Designing a nanobody against acetolactate synthase

How can a binder complement a surface that mixes oily rings, charged side chains and exposed backbone? This site on acetolactate synthase from an unclassified Rhodobacter has all three, and any polar group that gives up water there needs a new partner. All structures and outcomes here are computed from models of the complex, not measured.

The target sequence is: MTDQLSNNLLEDATVLPGDGISFLLPSGREVRLMDVVLDVPSPLGRAVRFRFLSTELAQEKPEAAALFTDMEYLCNRYALAKSEEVSPDAEQIVISLSAAPLAFGQASDDIAQYFEAFSRQGQTCEWDAF

The starting nanobody is: QVQLQESGGGLVQAGGSLRLSCAASGSIFSIIGMGWYRQAPGKQRELVAHSYSNGNTYYADSVKGRFTISRDNAKNTVYLQMNSLKPEDTAVYYCNADARLRGGLSGEYWGQGTQVTVSS

Backbone model:
Amino acid sequence: MTDQLSNNLLEDATVLPGDGISFLLPSGREVRLMDVVLDVPSPLGRAVRFRFLSTELAQEKPEAAALFTDMEYLCNRYALAKSEEVSPDAEQIVISLSAAPLAFGQASDDIAQYFEAFSRQGQTCEWDAF
Amino acid sequence: QVQLQESGGGLVQAGGSLRLSCAASGSIFSIIGMGWYRQAPGKQRELVAHSYSNGNTYYADSVKGRFTISRDNAKNTVYLQMNSLKPEDTAVYYCNADARLRGGLSGEYWGQGTQVTVSS
Repeated sequence: MTDQLSNNLLEDATVLPGDGISFLLPSGREVRLMDVVLDVPSPLGRAVRFRFLSTELAQEKPEAAALFTDMEYLCNRYALAKSEEVSPDAEQIVISLSAAPLAFGQASDDIAQYFEAFSRQGQTCEWDAF
Repeated sequence: QVQLQESGGGLVQAGGSLRLSCAASGSIFSIIGMGWYRQAPGKQRELVAHSYSNGNTYYADSVKGRFTISRDNAKNTVYLQMNSLKPEDTAVYYCNADARLRGGLSGEYWGQGTQVTVSS
């Protein structure tokens, strides 16, 4: 018999801290990992979501191809390996970039949260186009 | 960019029904997926239901059989039909959407929430 009353976070997503991890991206942008959110919806299934802060996005409108390249880099450079460690059963890996600090689920009309979704293809991330 | 607006919340007696709506507006090329989270006082936000881009749906065990998610893609709107409501369903319900934007970017969006209160 499962005791669901022992879980204060019934059916809640698990949020892992970013622990100060930062990257310099191909575009020249610097980003910091805000958090990693486990077991949430994505375009094709359940995902692990790596949410990065890029304050430079608040100051400039990104070009889609450059932002995609940055996200693909983050997926291959970091998120693929980390997802195997913390969420090996995830169906997709989501990379998101936020123009300002936001908690997961926080609404803000003024703050963009861009994302792309990837599937594991061996030891690389394959973009899941939509 | 994109705004999500929830409606349909309110006060209802246990056993009753409500229908939530969430309309997405803005520079949307297409809606990838939409869903509902809820947050009761003092608790973390939890996923209630989701409608994926391929037409598949997800329901939390606590609502399965009572709640139905549906979409109207022409209106960029998601609905949550909530039947057989219980006091435990009392929460703020938040719409969440993933959208492909004009210009090729994708964004994640959240609504401000709508209160559902179920009295005994």

Numbering runs sequentially along each chain, not by an antibody scheme. Every substitution is made in the nanobody, starting from the best version so far, called the working design.

What happens on changing glycine 107 to proline in the CDR3 loop?

Prediction: A large loss, with no reliable binding pose. Gly107 lies lightly against the target's Gln113 to Phe115 strand, between two binder residues that hydrogen bond to its backbone. Proline's rigid ring probably distorts that pairing.

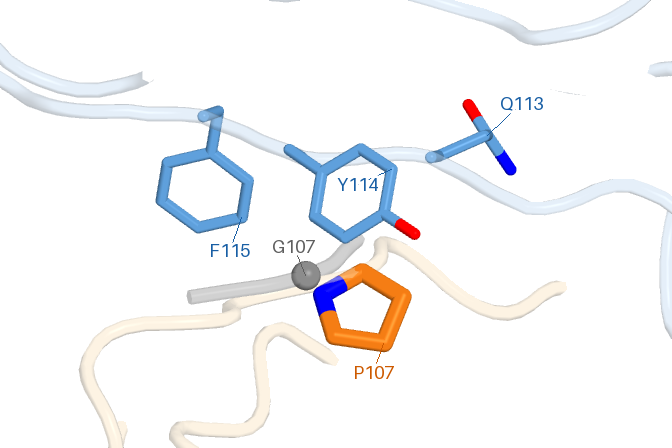
Glycine 107 to proline near target Gln113, Tyr114 and Phe115, with the old residue gray, the new orange and the target blue. These views use one predicted model apiece and draw its polar contacts as dashes; the text follows the consensus of the predictions, so the two can differ.

What about tyrosine 52 to glutamate in CDR2, with glycine 103 to proline and glycine 107 to serine in CDR3?

Prediction: The variant greatly underperforms in silico and cannot be placed with confidence. Tyr52 rests on target Pro41, Ser42 and Gly45, which offer glutamate no positive charge. Replacing two glycines may also strain CDR3, but the effects cannot be separated.

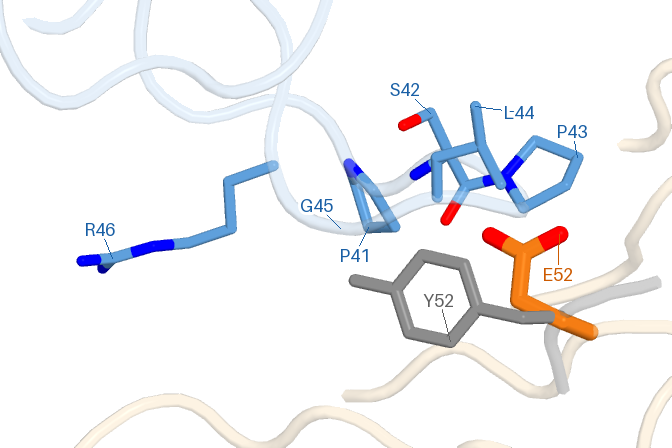
Tyrosine 52 to glutamate beside target Pro41 through Arg46.

How does aspartate 98 to threonine in CDR3 fare?

Prediction: It is very damaging. Both side chains touch target Phe115, but only aspartate forms a salt bridge with target Arg49. Losing that charge pair is the likely cause.

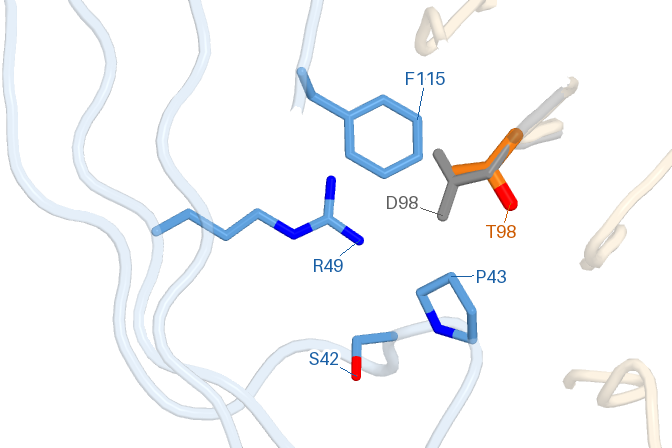
Aspartate 98 to threonine near target Arg49 and Phe115.

What follows from tyrosine 58 to asparagine in CDR2, plus arginine 100 to glutamine and leucine 105 to aspartate in CDR3?

Prediction: A large loss, leaving no dependable pose. Tyr58 only grazes the target, but Arg100 pairs with target Glu116, and Leu105 nestles against target Ala64, Leu67 and Tyr114. Removing a salt bridge and putting charge on an oily patch could both contribute.

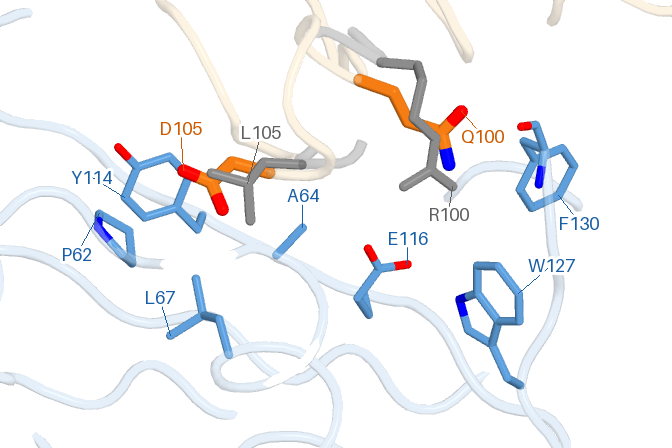
Leucine 105 to aspartate and arginine 100 to glutamine, overlaid on the earlier pose near target Leu67, Tyr114 and Glu116.

What if isoleucine 32 goes to tyrosine in CDR1, with leucine 105 to aspartate and serine 106 to aspartate in CDR3?

Prediction: The set is very harmful, and no convincing complex emerges. Ile32 contacts target Pro43 and Phe130, while Ser106 lies against target Phe115, backbone bonded to backbone. A bulkier ring and two new charges probably suit these largely nonpolar surroundings poorly.

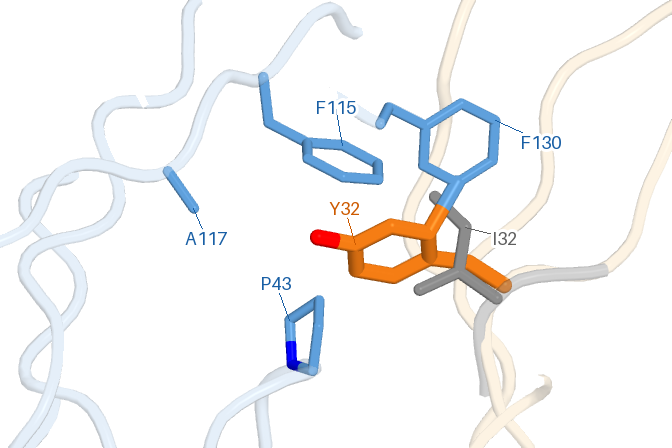
Isoleucine 32 to tyrosine near target Pro43, Phe115 and Phe130.

What does isoleucine 32 to tryptophan do alone?

Prediction: It underperforms by a wide margin. Tryptophan still reaches target Pro43 and Phe130, but the nanobody shifts, suggesting that the double ring fits only by disturbing the wider interface.

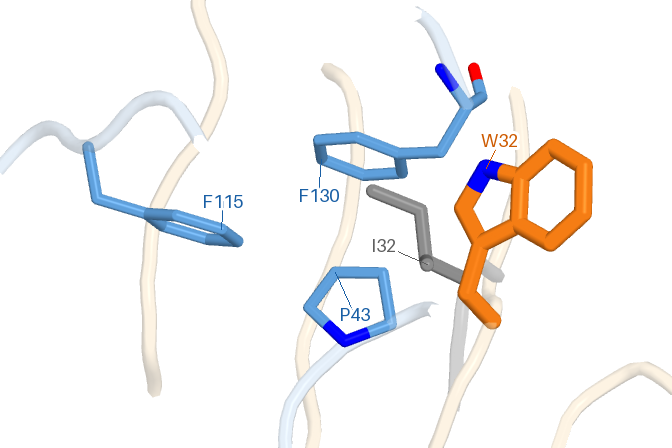
Isoleucine 32 to tryptophan near target Pro43, Phe115 and Phe130.

How does tyrosine 52 to serine in CDR2 fare?

Prediction: It is advantageous and enters the working design. In place of tyrosine's packing, Ser52 hydrogen bonds to the backbone of target Ser42 and touches Pro43. Binder Asn54 takes over from Ser53 in bonding to that proline's backbone, and binder Ile32 gains contact with target Phe115. CDR2 seems to settle more comfortably against this target loop.

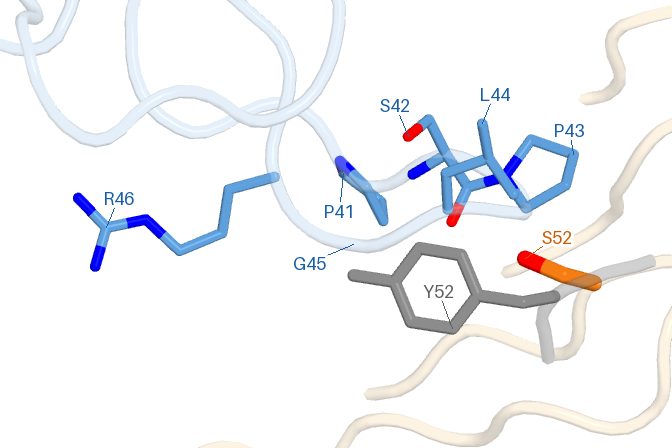
Tyrosine 52 to serine beside target Pro41 through Arg46.

What about threonine 57 to isoleucine in CDR2 with alanine 99 to valine in CDR3?

Prediction: A gain, and both are carried forward. Before and after, position 57 has no consistent target contact and position 99 only brushes target Phe115, so contacts do not explain the result. The pair might steady the nanobody's own structure.

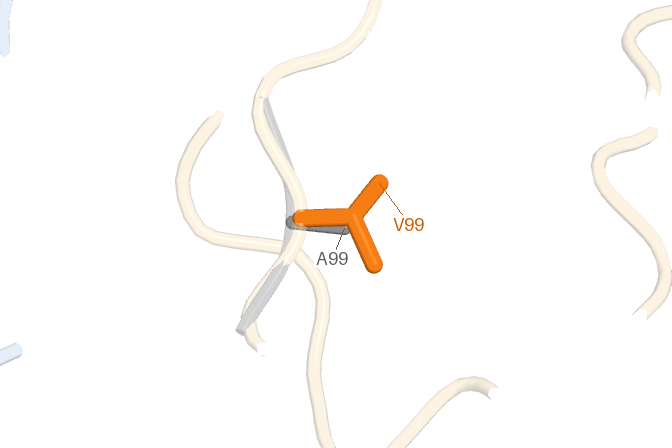
Alanine 99 to valine, with no target residue close enough to draw.

What comes of serine 52 to phenylalanine with valine 99 to leucine?

Prediction: The pair is tolerated but offers no advantage, so it is not kept. Phe52 trades serine's hydrogen bond for packing across target Pro41, Ser42 and Pro43, while binder Tyr58 picks up a bond to the Ser42 backbone. Binder Ile32 loses contact with Pro43, and Leu99 stays marginal. These exchanges appear to balance.

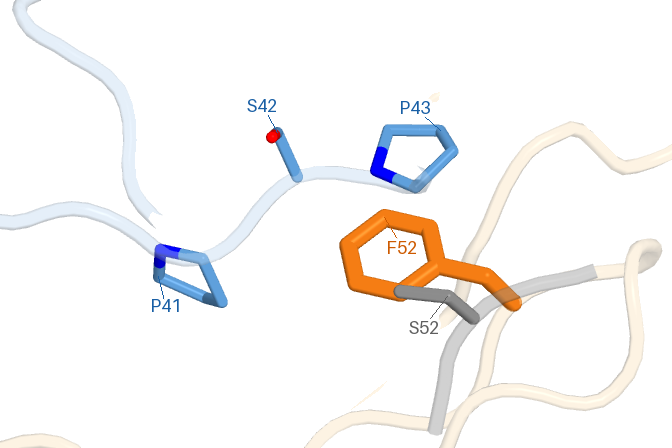
Serine 52 to phenylalanine beside target Pro41, Ser42 and Pro43.

How do isoleucine 32 to methionine, arginine 100 to glutamate and serine 106 to isoleucine fare together?

Prediction: They are very damaging, with no trustworthy pose. Glutamate would face target Glu116 with a like charge where arginine forms a salt bridge. The other two substitutions alter residues lying against target Phe115 and may share the blame.

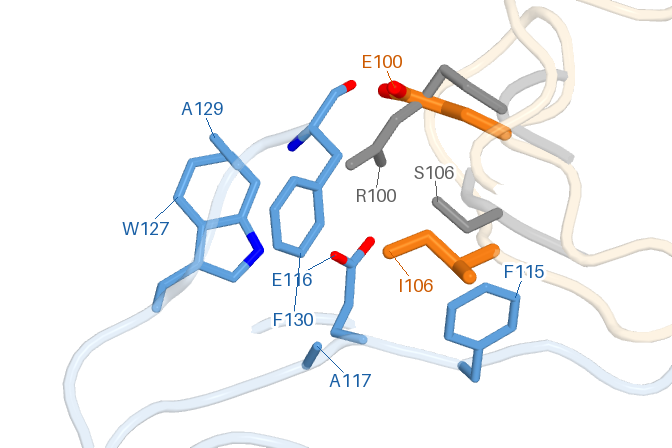
Serine 106 to isoleucine and arginine 100 to glutamate, overlaid on the earlier pose near target Phe115 and Glu116.

What about glycine 104 to lysine with leucine 105 to tryptophan in CDR3?

Prediction: A large loss. Tryptophan keeps leucine's partners and adds target Phe68 and Glu116, but Lys104 brings positive charge near target Lys61. The binder shifts, losing the Arg100 salt bridge and the backbone bond from its Glu108 to target Gln113. The extra packing apparently cannot compensate.

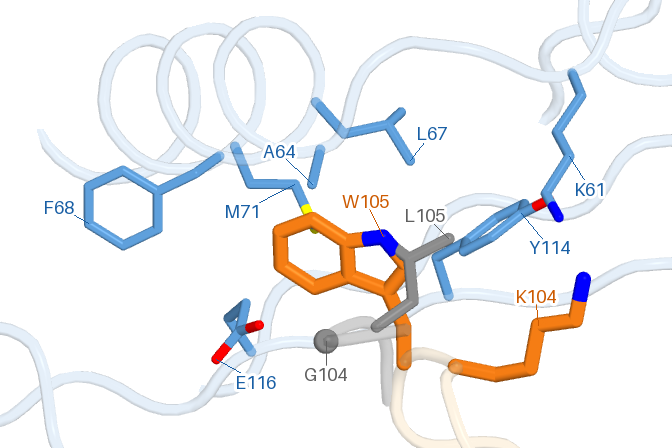
Leucine 105 to tryptophan and glycine 104 to lysine near target Lys61, Leu67, Phe68 and Tyr114.

What follows from isoleucine 32 to threonine, tyrosine 58 to arginine and aspartate 98 to asparagine?

Prediction: The variant greatly underperforms and docks differently. Thr32 only skims target Phe130, Arg58 lies on target Leu44, and Asn98 meets Phe130 instead of target Arg49 and Phe115. Neutralizing position 98 is a plausible cause, though not isolated here.

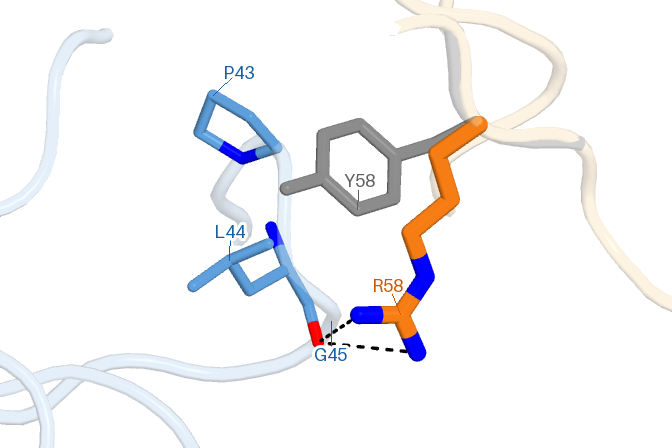
Tyrosine 58 to arginine near target Pro43, Leu44 and Gly45, with the old binder overlaid on the new pose.

What does asparagine 56 to valine do in CDR2?

Prediction: It is harmless, and the working design stays unchanged. Valine gives up a hydrogen bond to the backbone of target Pro43, and binder Ser52 loses its packing there. Both contacts seem dispensable.

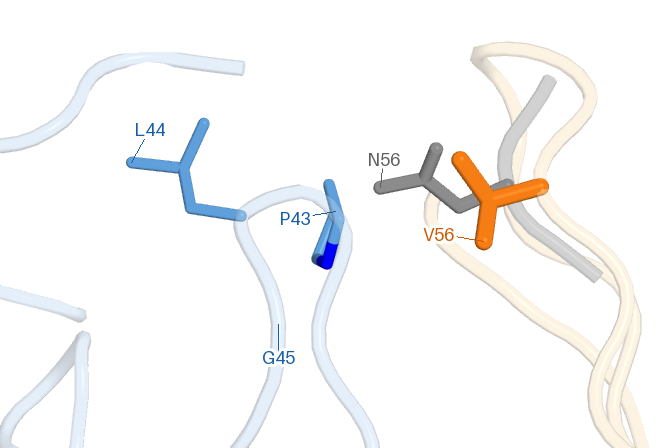
Asparagine 56 to valine beside target Pro43, Leu44 and Gly45.

What if aspartate 98 goes to glutamate and leucine 105 to arginine?

Prediction: The pair is very harmful, which the contacts do not readily explain. Glu98 retains the bridge to target Arg49, while Arg105 keeps leucine's partners, touches target Lys61 and bonds to the backbone of target Pro62. The longer acid may be strained, or arginine's charge may be costly on the oily patch.

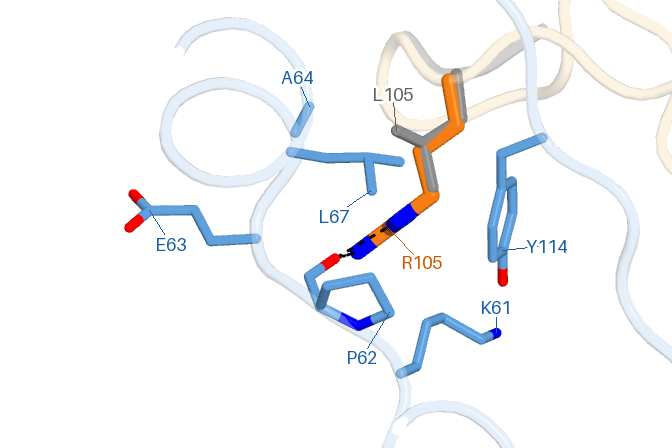
Leucine 105 to arginine near target Lys61, Pro62, Ala64, Leu67 and Tyr114.

How do serine 52 to phenylalanine and asparagine 56 to valine fare with tyrosine 109 to arginine in CDR3?

Prediction: The variant outperforms the working design in silico and replaces it. Phe52 again covers target Pro41 to Pro43, binder Tyr58 bonds to the Ser42 backbone, and Val56 makes only glancing contact. Where Tyr109 has no stable partner, Arg109 hydrogen bonds to the backbone of target Gln113, and binder Glu108 rearranges its own bond to that residue. Earlier variants carrying Phe52 or Val56 are neutral, which points toward Arg109, but the benefit could require the combination.

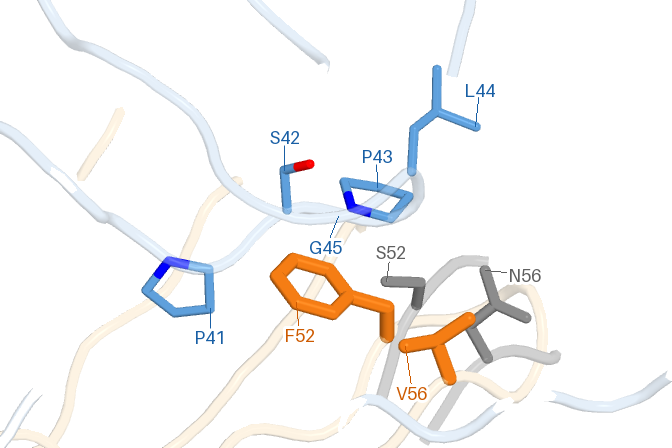
Serine 52 to phenylalanine and asparagine 56 to valine beside target Pro41 through Gly45.

What about aspartate 98 to leucine?

Prediction: A large loss. Leucine keeps contact with target Phe115 but cannot pair with target Arg49, and several framework contacts change too. As with threonine, nonpolar contact seems unable to replace the salt bridge.

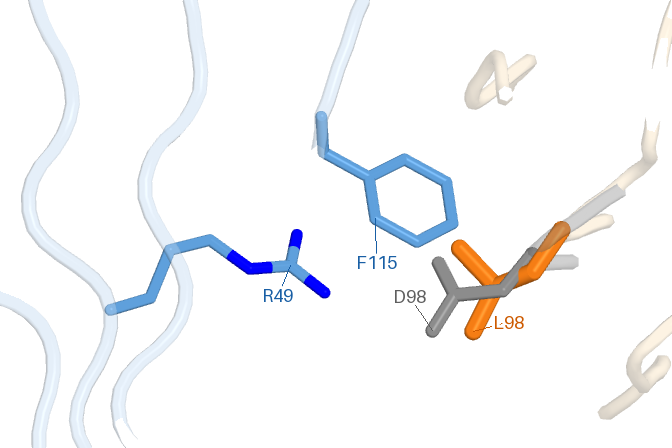
Aspartate 98 to leucine near target Arg49 and Phe115.

What comes of valine 56 to tyrosine?

Prediction: It is harmful and is dropped. Like valine, the ring only grazes the target loop around Ser42 and Pro43. Elsewhere, binder Arg45 loses a backbone bond to target Ala13, but the local contacts give no clear reason for the loss.

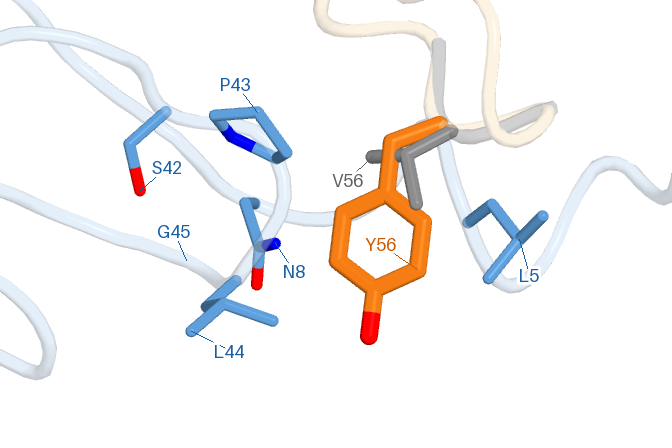
Valine 56 to tyrosine near target Ser42, Pro43 and Gly45.

What happens with isoleucine 32 to aspartate, phenylalanine 52 to tyrosine and, in CDR3, glutamate 108 to tyrosine?

Prediction: The set is very damaging and yields no credible pose. Asp32 would put charge beside target Phe130, Tyr52 adds a hydroxyl by the target's prolines, and Tyr108 removes the other salt bridge to target Arg49. Any of these might contribute.

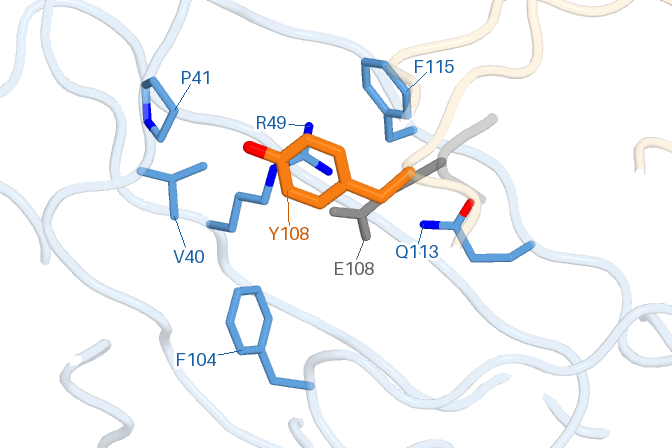
Glutamate 108 to tyrosine, overlaid on the earlier pose near target Arg49, Gln113 and Phe115.

The best design overall differs from the start by tyrosine 52 to phenylalanine, asparagine 56 to valine, threonine 57 to isoleucine, alanine 99 to valine and tyrosine 109 to arginine. It far outperforms the starting nanobody in silico, with a confidently modelled interface.

Its sequence is: QVQLQESGGGLVQAGGSLRLSCAASGSIFSIIGMGWYRQAPGKQRELVAHSFSNGVIYYADSVKGRFTISRDNAKNTVYLQMNSLKPEDTAVYYCNADVRLRGGLSGERWGQGTQVTVSS

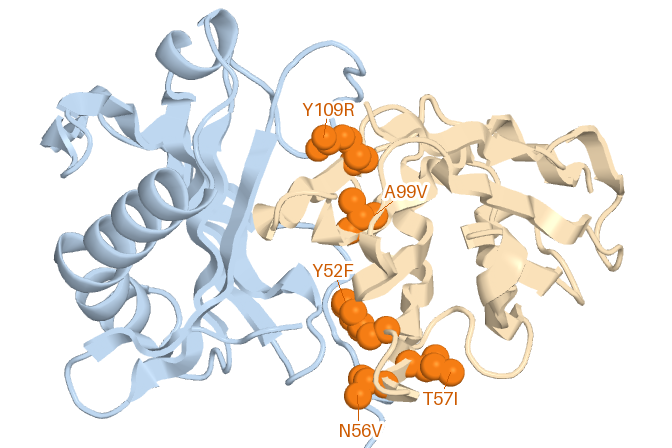
The whole final complex, with the target pale blue, the binder pale orange and side chains that differ from the start as orange spheres.

The predictions favor a binder whose CDR3 matches the target's charges and follows its exposed strand. Binder Asp98 and Glu108 pair with target Arg49, and Arg100 with target Glu116, the evidence being clearest for Asp98. Leucine at 105 suits the target's Ala64, Leu67 and Tyr114 patch, while Ser106, a flexible Gly107 and Arg109 support hydrogen bonding along target Gln113 to Phe115.

Outside CDR3, the models favor a moderately sized hydrophobic isoleucine at 32, and serine or phenylalanine at 52 against target Pro41 to Pro43. Framework Tyr37 and Trp110 cover target Phe104, although no variant tests them. The changes to avoid are neutralizing Asp98, proline at 107 and large rings at 32 or 56. Charge or extra bulk at 105 and removal of the charge pairs at 100 or 108 also look unfavorable, though that evidence comes only from combined substitutions.